# Substitutions in a minibinder against a flagellar hook-associated protein

The target is the flagellar hook-associated protein 2 C-terminal domain-containing protein from Candidatus Accumulibacter.

Target sequence: MSPFSVLSLAGNLFGLASATWKAAVPAEADSFQALLAERLRGSPEDATTALFGQSGAGGLPFAGTPGGAASPLLARLGTGGGVAGLSSLGRNLSLADPESGYRMMSRINQRDVTYRAQFAELSAMQAAVATMQQAGKTLGEIDAASDAGSDGATLRAKLQAFASRYNEWIGRFAGSVEQGGVLDGTQAAEVSLYELEKSVENPFNGAMRGLHGLRDLGFTIDQTSNLAHFDPATFDAAFQRNRQGVLDTIGEFSASFAKSASLLNASDNFIPRQLNNLDGAIDYLADNLSSLRSEFGRGDPAKPTPQIARALAAYQQLPKA

Starting binder sequence: SFEEEIEEAIREEDVDDISEEELNEFIFNFQLLFPPDDDDDDLEDKILIFFRYFLRKLRRRRR

A model of the two together, with the target as the first chain:
């Protein structure tokens, strides 16, 4: 049974994008919000708890706490083998097991270190995305006297410089989102790497003049390394054959790439949203350390990987008011 | 249009069968980052960016 057609899927996603959420839903189908509400129905649980994790064991210091309910990272502390079934106001039989509290505090200690490391690494990514935004804008600053009316030497140099900048971005952060990296499982970071890659590979830039994006200009992404390669001979051939098409391709790419980078860093968007979530979780754990230790004991100290330890050292050097 | 960009993303990733379970997974993960009830001028752009990422993950999972 095919669950969704392309048209039905687009309609569901359009409903998600609606400012009112119900304006895009067909009359005979439940609204997207009604469908989501049905999925959350049947429990007196906090809507945040139902969306971000299980209620119970991990929720004692976080349930009914605005910071805990508002932070997806804190909600996730309650998953993965904690004290099951425990409400924030009550104890269950699992509290007769002192090893459950010990293991819980050990996880909290590890998460505290991990979140601080992730904050530093994602802050570095935020700055790098801003640098990539500027690199895209700079590429699109086409001077008619030097760029459009010459043999293309200035444009070749600009494309090579952009490729180098892009490869610095990949080399710095691709490992961070892979298994074992500091940002492993950080969707905002994975999205950021993928969005900029798709922008570079977009075949529709220059399509009005018969070009298929930057690849027709000699700018390609290696499928194994994810690194960019610029071939000046391919660029020269395209520039001689279709000068205006090359200029349009670069201009359209520059605008699109800079927009994608700016959206990743925009207020309440992917990167600042995740930084705020991390900051909230870090602050909550710091503010409640005594209460957590009273409830669960001290646990084991965190044991960071070498990658986490390096990022944690960077976190400790960040200015904090 | 937004619908056209969704259709284009699906074509680019060659992922044309998205199950109800997979759609619910998308919605759940999107709302971990962007809870409902935000007044958000960029919501369509956020959904589209996250959807492209989601489609790439689906393609890799189905290998």
């Amino acid at each position: 049974m095919s669950p969704f057609s392309v048209l039905s899927l687009a309609g569901n996603l359009f409903g998600l994008a609606s400012a009112t959420w119900k304006a895009a839903v067909p009359a005979e189908a439940d609204s997207f919000q009604a469908l989501l509400a049905e999925r959350l129905r049947g429990s007196p649980e906090d809507a945040t708890t139902a969306l971000f994790g299980q209620s119970g064991a991990g929720g004692l210091p976080f349930a009914g706490t605005p910071g805990g309910a508002a932070s997806p990272l804190l909600a996730r502390l309650g998953t993965g083998g904690g004290v099951a079934g425990l409400s924030s106001l009550g104890r269950n039989l699992s509290l007769a097991d002192p090893e459950s509290g010990y293991r819980m505090m050990s996880r909290i200690n590890q998460r505290d270190v991990t979140y601080r490391a992730q904050f530093a690494e994602l802050s570095a990514m935020q700055a790098a995305v801003a640098t990539m935004q500027q690199a895209g804008k700079t590429l699109g600053e086409i001077d008619a006297a030097s760029d459009a009316g010459s043999d293309g030497a200035t444009l070749r140099a600009k494309l090579q410089a952009f490729a180098s900048r892009y490869n610095e971005w990949i080399g710095r952060f691709a490992g961070s989102v892979e298994q074992g990296g500091v940002l492993d499982g950080t969707q905002a970071a994975e999205v950021s790497l993928y969005e900029l890659e798709k922008s570079v590979e977009n075949p529709f830039n220059g399509a009005m003049r018969g070009l298929h994006g930057l690849r027709d200009l000699g700018f390609t992404i290696d499928q194994t390394s994810n690194l960019a390669h610029f071939d000046p001979a391919t660029f020269d051939a395209a520039f001689q054959r279709n000068r205006q098409g090359v200029l349009d391709t670069i201009g359209e790419f520059s605008a699109s790439f800079a927009k994608s980078a700016s959206l990743l860093n925009a207020s309440d968007n992917f990167i600042p949203r995740q930084l705020n979530n991390l900051d909230g979780a870090i602050d909550y754990l710091a503010d409640n350390l005594s209460s957590l230790r009273s409830e669960f004991g001290r646990g084991d100290p965190a044991k960071p990987t070498p990658q986490i330890a390096r990022a944690l050292a960077a976190y400790q050097q960040l200015p904090k008011a | 249009s937004f619908e056209e960009e969704i259709e284009e993303a699906i074509r680019e990733e060659d992922v044309d069968d998205i199950s109800e379970e997979e759609l619910n997974e998308f919605i759940f993960n999107f709302q971990l980052l962007f809870p409902p009830d935000d007044d958000d001028d960029d919501l369509e752009d956020k959904i589209l960016i996250f959807f492209r990422y989601f489609l790439r993950k689906l393609r890799r999972r189905r290998r």

All structures and binding effects described here are computed predictions, not experimental measurements.

## 1. Asn24Tyr/Phe30Tyr/Tyr53Asn

In the starting binder, the initial baseline, Asn24 has no steady target contact and Phe30 rests on target Leu16. Binder Tyr53 packs against target Glu190 and Val191 and hydrogen-bonds to the glutamate. Together, the substitutions push predicted binding sharply downward, and they are discarded.

The variant cannot be placed reliably on the target, so its contacts are unknown. Losing the ring at position 53 may contribute.

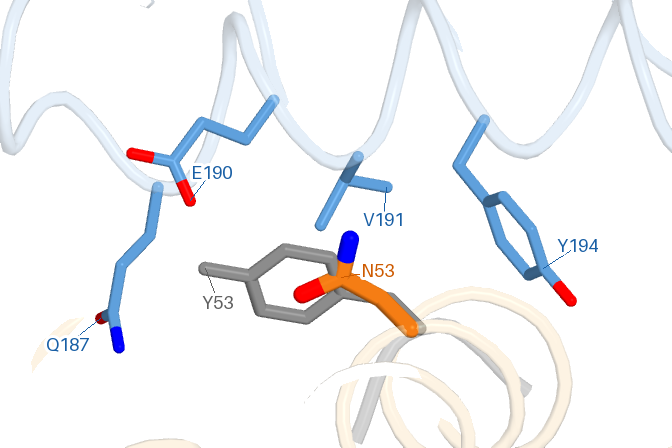
Tyr53Asn near target Glu190 and Val191, with the variant laid onto the baseline pose (old side chain gray, new orange, target residues blue). Only one of the repeated predictions is pictured each time, with dashes for its possible hydrogen bonds; the text goes by what most predictions agree on, which may be fewer bonds.

## 2. Glu13Asn/Pro36Leu

Binder Glu13 hydrogen-bonds to target Tyr194 and forms a salt bridge with Lys198, while Pro36, in a binder loop, grazes target Trp21. This variant is predicted to bind less strongly than the baseline, which stays.

The pose shifts, and Leu36 packs against Trp21, but Asn13 only brushes Tyr194. The lost charge pair and hydrogen bond may outweigh the added nonpolar contact.

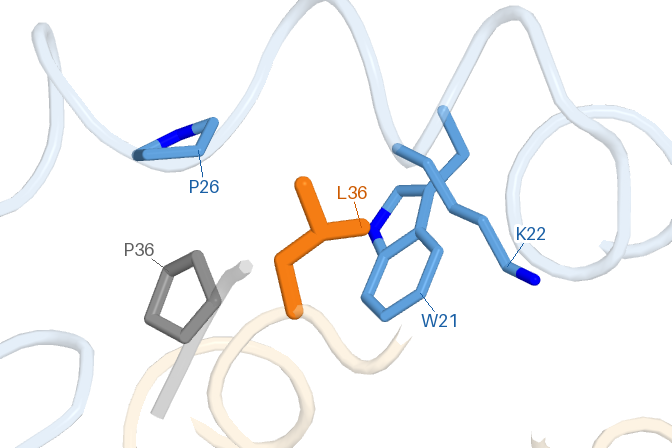
Pro36Leu with target Trp21, Lys22 and Pro26.

## 3. Phe2Asp/Phe51Trp

Phe2, in binder helix 1, touches target Leu13, Phe14 and Ala17; Phe51, in binder helix 3, touches target Leu9 and Leu13. The modelled interface after substitution is plausibly as stable as before, and the baseline is retained.

The binder adopts a different pose, with Asp2 disengaged and Trp51 against target Leu13 and Phe32. This rearrangement may compensate for losing Phe2.

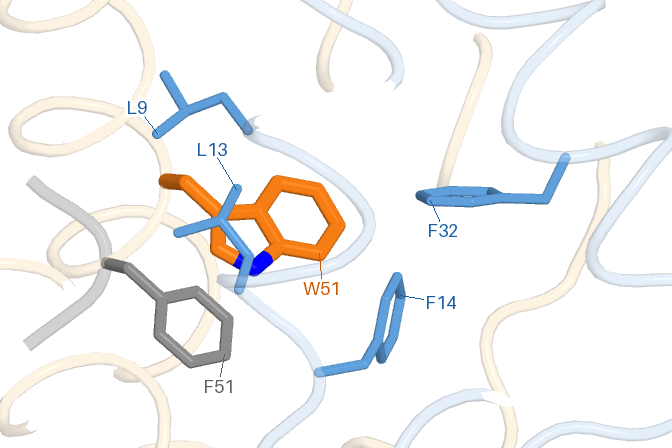
Phe51Trp with target Leu9, Leu13, Phe14 and Phe32.

## 4. Tyr53Arg/Arg56Val

On binder helix 3, Tyr53 engages target Glu190 and Val191, while Arg56 lies against target Tyr194 and pairs with Glu197. The substitutions move predicted binding downward and are not kept.

The binder docks differently: Arg53 meets target Leu292 and forms a salt bridge with Glu295, while Val56 has no steady partner. Replacing both residues probably loosens the hold on the original site.

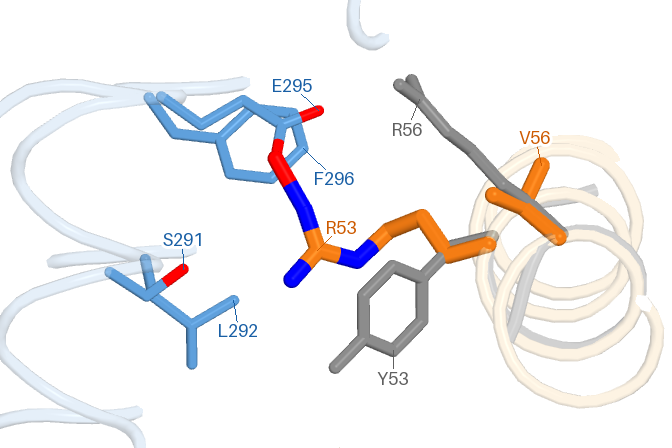
Tyr53Arg/Arg56Val near target Leu292 and Glu295, with the baseline binder laid onto the new pose.

## 5. Glu12Ile/Ile49Tyr

Binder Glu12 forms a salt bridge with target Lys198, and binder Ile49 sits among target Glu195, Leu263 and Phe270. In the prediction, this variant seems to bind less strongly, so the baseline stands.

Ile12 makes no lasting contact. In a different pose, Tyr49 hydrogen-bonds to the backbone of target Asp97 and packs against a patch including Met104 and Phe296. Tyrosine may be too large for the original niche, although the lost salt bridge could also matter.

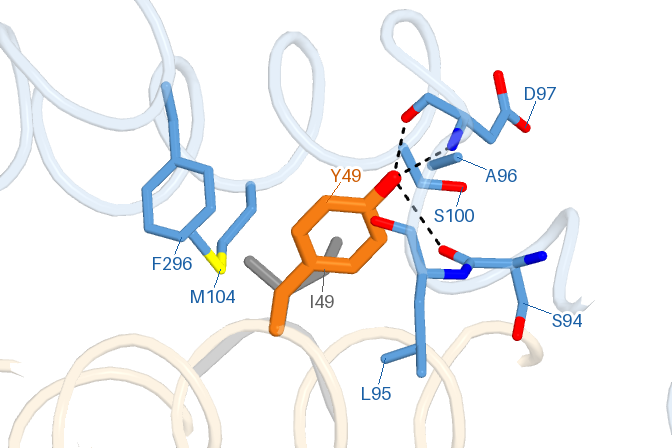
Ile49Tyr near target Asp97, Met104 and Phe296, with the baseline binder laid onto the new pose.

## 6. Phe2Leu/Ile27Trp

Binder Phe2 covers target Leu13, Phe14 and Ala17, whereas Ile27, in binder helix 2, has no steady partner. The resulting interface is predicted to be about as stable as before, and neither substitution is adopted.

Leu2 retains only Phe14, while Trp27 reaches target Leu13 and Leu16. Binder Arg52 loses its salt bridge to target Glu195. The gains and losses plausibly cancel.

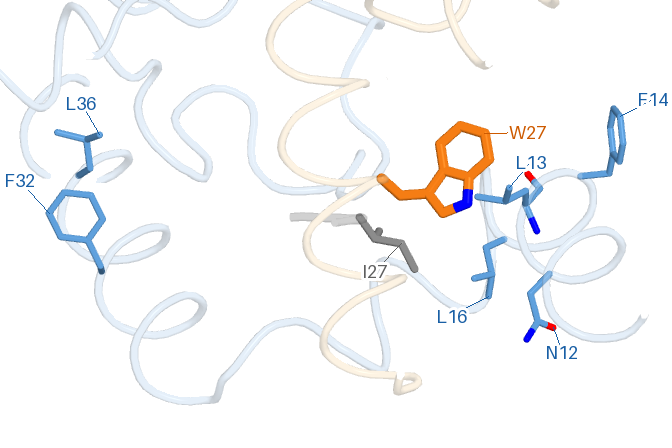
Ile27Trp with target Leu13, Leu16, Phe32 and Leu36.

## 7. Lys46Arg/Arg56His

Lys46, in binder helix 3, hydrogen-bonds to the backbone of target Asp268, touches Asn269 and lies near the similarly charged Arg273. Binder Arg56 contacts target Tyr194 and Glu197. The pair pushes predicted binding sharply upward, and this variant becomes the baseline.

Arg46 packs along target Leu263, Asn269 and Phe270 and hydrogen-bonds to Asn269. His56 keeps Tyr194 but lacks the Glu197 salt bridge. As the pose shifts, binder Asp16 gains a backbone hydrogen bond with target Val6, and binder Ile18 meets target Phe4. Arginine's longer, flat-ended side chain may fit the Asn269 loop better, but neither substitution is tested alone.

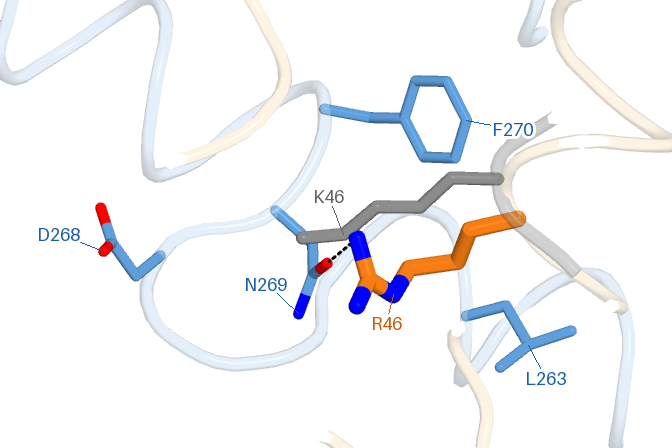
Lys46Arg with target Leu263, Asp268, Asn269 and Phe270.

## 8. Leu32Gln/Asp38Glu/Tyr53Trp

Binder Leu32 now touches target Pro72, Leu73 and Asn277, and its backbone hydrogen-bonds to Arg273 and Asn277. Binder Asp38 grazes target Thr20. Binder Tyr53 lies across target Gln187, Glu190, Val191 and Tyr194, hydrogen-bonding to Glu190. This variant is expected to bind about as strongly as the baseline, which remains.

Gln32 and Glu38 are disengaged, while Trp53 covers the same patch without the hydrogen bond. The shifted pose brings binder Glu3 and Glu7 against target Ala10 and Val6, perhaps offsetting the losses.

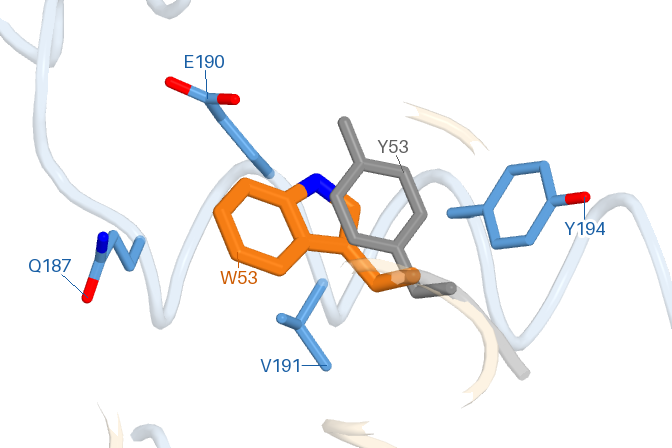
Tyr53Trp with target Gln187, Glu190, Val191 and Tyr194.

## 9. Leu23Ile/Ile49Tyr/Arg52Ala

In the binder, Leu23 rests on target Phe4, Ile49 contacts target Glu195, Leu263 and Phe270, and Arg52 skims target Tyr194. The modelled interface after substitution is far less stable, and the variant is dropped.

In a different pose, Ile23 meets target Phe32 and Ala52 has no steady contact. Tyr49 touches target Val191 and Phe270 and hydrogen-bonds to Glu195. Both Ile49Tyr variants reposition the binder, suggesting that the ring fits poorly, though neither isolates it.

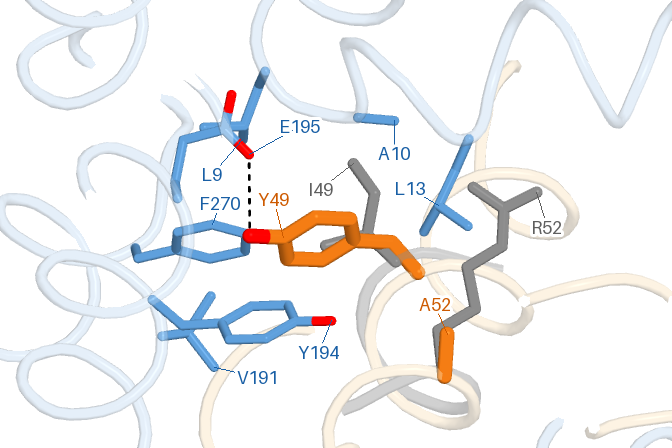
Ile49Tyr/Arg52Ala near target Val191, Tyr194, Glu195 and Phe270, with the baseline binder laid onto the new pose.

## 10. Leu23Tyr/Ile47Val/Leu55Phe

Binder Leu23, Ile47 and Leu55 contact target Phe4, Leu13 and Val6, respectively. Replacing them drives predicted binding steeply downward, leaving the baseline in place.

The pose shifts and these contacts disappear. Tyr23 and Val47 merely brush target Phe32 and Leu36, and Phe55 finds no steady partner. The target's hydrophobic N-terminal segment appears sensitive to side-chain size and shape.

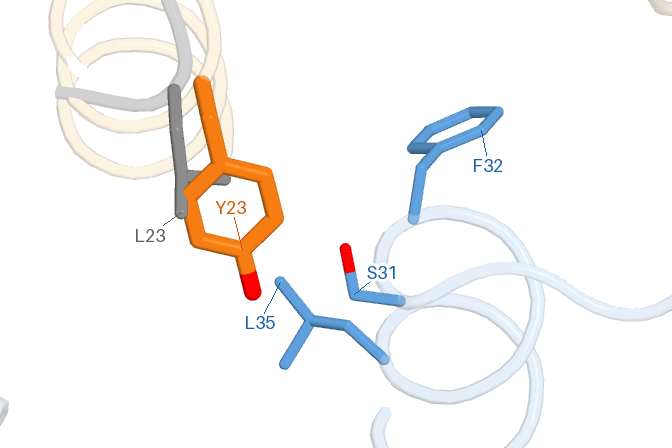
Leu23Tyr near target Ser31, Phe32 and Leu35, with the baseline binder laid onto the new pose.

## 11. Glu12Arg/Tyr53Trp/Leu55Ala

In the binder, Glu12 pairs with target Lys198, Tyr53 covers the patch around target Val191, and Leu55 touches target Val6. This variant is predicted to bind far less strongly than the baseline and is set aside.

Arg12 and Ala55 lose their contacts, and binder Arg46 loses its hydrogen bond to target Asn269. Trp53 packs as in variant 8, so the likelier causes are charge reversal near Lys198 and the shortened side chain at position 55.

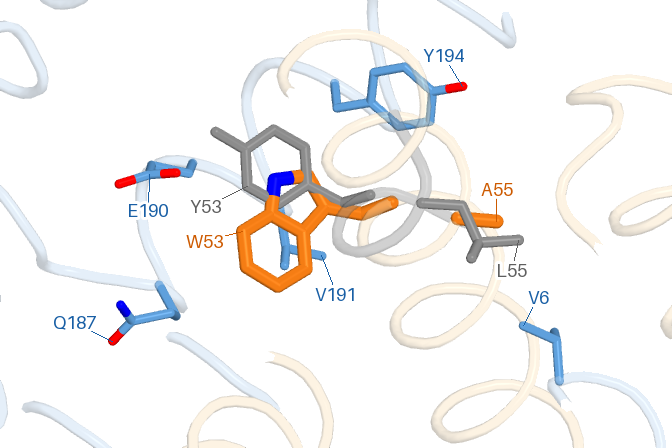
Tyr53Trp/Leu55Ala with target Val6, Gln187, Glu190, Val191 and Tyr194.

## 12. Glu20Pro/Asn29Gly/Tyr53Trp

In binder helix 2, Glu20 touches target Phe4 and forms a salt bridge with target Arg39, while Asn29 rests on target Gln187. Binder Tyr53 covers the patch around target Val191. The computed interface after substitution is plausibly more stable, and all three changes enter the baseline.

Pro20 keeps Phe4, Gly29 only grazes Gln187, and Trp53 preserves the aromatic packing. Binder Asn24 gains target Leu51, and target Phe270 gains a backbone hydrogen bond with binder Leu33 and contact with binder Phe34. Proline may steady the start of the helix, and glycine may allow a closer approach, but their contributions cannot be separated from tryptophan's.

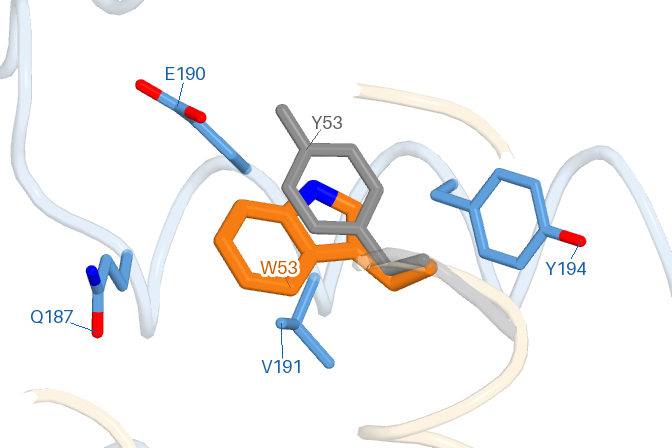
Tyr53Trp with target Gln187, Glu190, Val191 and Tyr194.

## 13. Ile18Trp/Pro35Gln

Both positions lie in binder loops. Ile18 packs against target Phe4 and shares a backbone hydrogen bond with it, while Pro35 touches target Asp268 and Arg273. The substitutions push predicted binding downward and are not carried forward.

In a shifted pose, Trp18 leaves Phe4 and hydrogen-bonds through its backbone to target Arg39. Gln35 retains only Arg273. The bulky indole may disrupt backbone pairing, and removing proline may loosen the other loop.

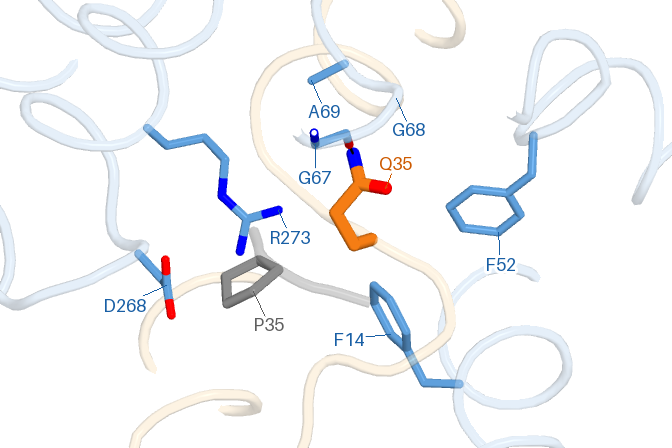
Pro35Gln with target residues including Asp268 and Arg273.

## 14. Glu8Asp/Phe28Tyr/Phe51Glu

Binder Glu8 skims target Phe204, and binder Phe28 contacts target Leu51, Pro72 and Arg76. Binder Phe51 lies against target Val6, Leu9 and Leu13. This variant is expected to bind less strongly than the baseline, which is kept.

The pose shifts, Asp8 is disengaged, and Tyr28 keeps Arg76 while hydrogen-bonding to the Pro72 backbone. Glu51 hydrogen-bonds to the backbone of target Leu7 and Leu9 but loses Leu13. Placing a carboxylate among nonpolar side chains probably costs more than these bonds return.

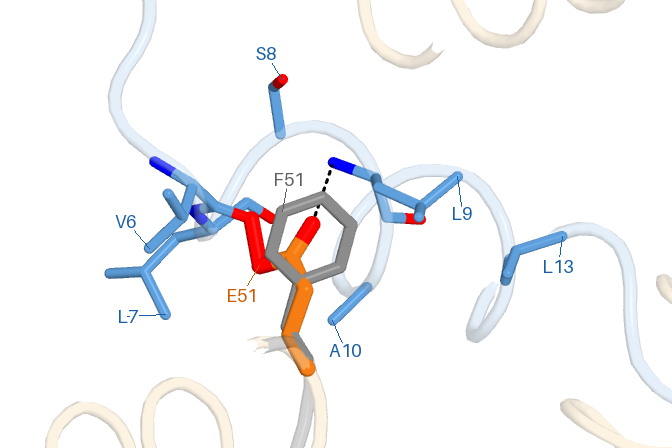
Phe51Glu with target Val6, Leu7, Leu9 and Leu13.

## Final design and target preferences

The best design is variant 12, which carries Glu20Pro/Asn29Gly/Lys46Arg/Tyr53Trp/Arg56His and is predicted to bind far more strongly than the starting binder.

Final binder sequence: SFEEEIEEAIREEDVDDISPEELNEFIFGFQLLFPPDDDDDDLEDRILIFFRWFLHKLRRRRR

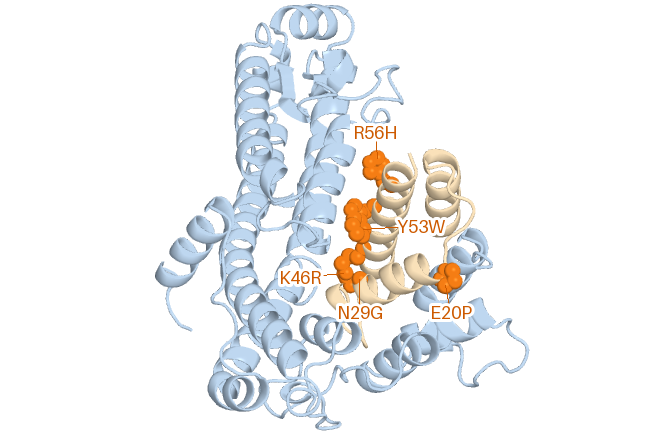
The final complex, with the target pale blue, the binder pale orange and the side chains that differ from the start as orange spheres.

The predictions favor a binder that covers the target's hydrophobic N-terminal segment with well-fitted nonpolar side chains. Binder Ile18, Pro20 and Leu23 surround target Phe4, while binder Phe26, Ile47 and Phe51 converge on target Leu13. Backbone hydrogen bonds from binder positions 16 and 18 support this packing.

Around target Phe270, the favored combination is binder Arg46, a compact aliphatic Ile49, and residues 32 to 34 offering both packing and backbone hydrogen bonds. Along the target helix from Gln187 to Lys198, the predictions favor an aromatic residue at binder position 53 and acidic residues at 12 and 13, and they accommodate histidine at 56.

Changes to avoid include tyrosine at binder position 49, tryptophan at 18, a charge at 51, replacement of the leucines at 23 and 55, and loss of the ring at 53 or the acids near target Lys198. Each comes with other substitutions, so these preferences are inferences from combined predicted effects.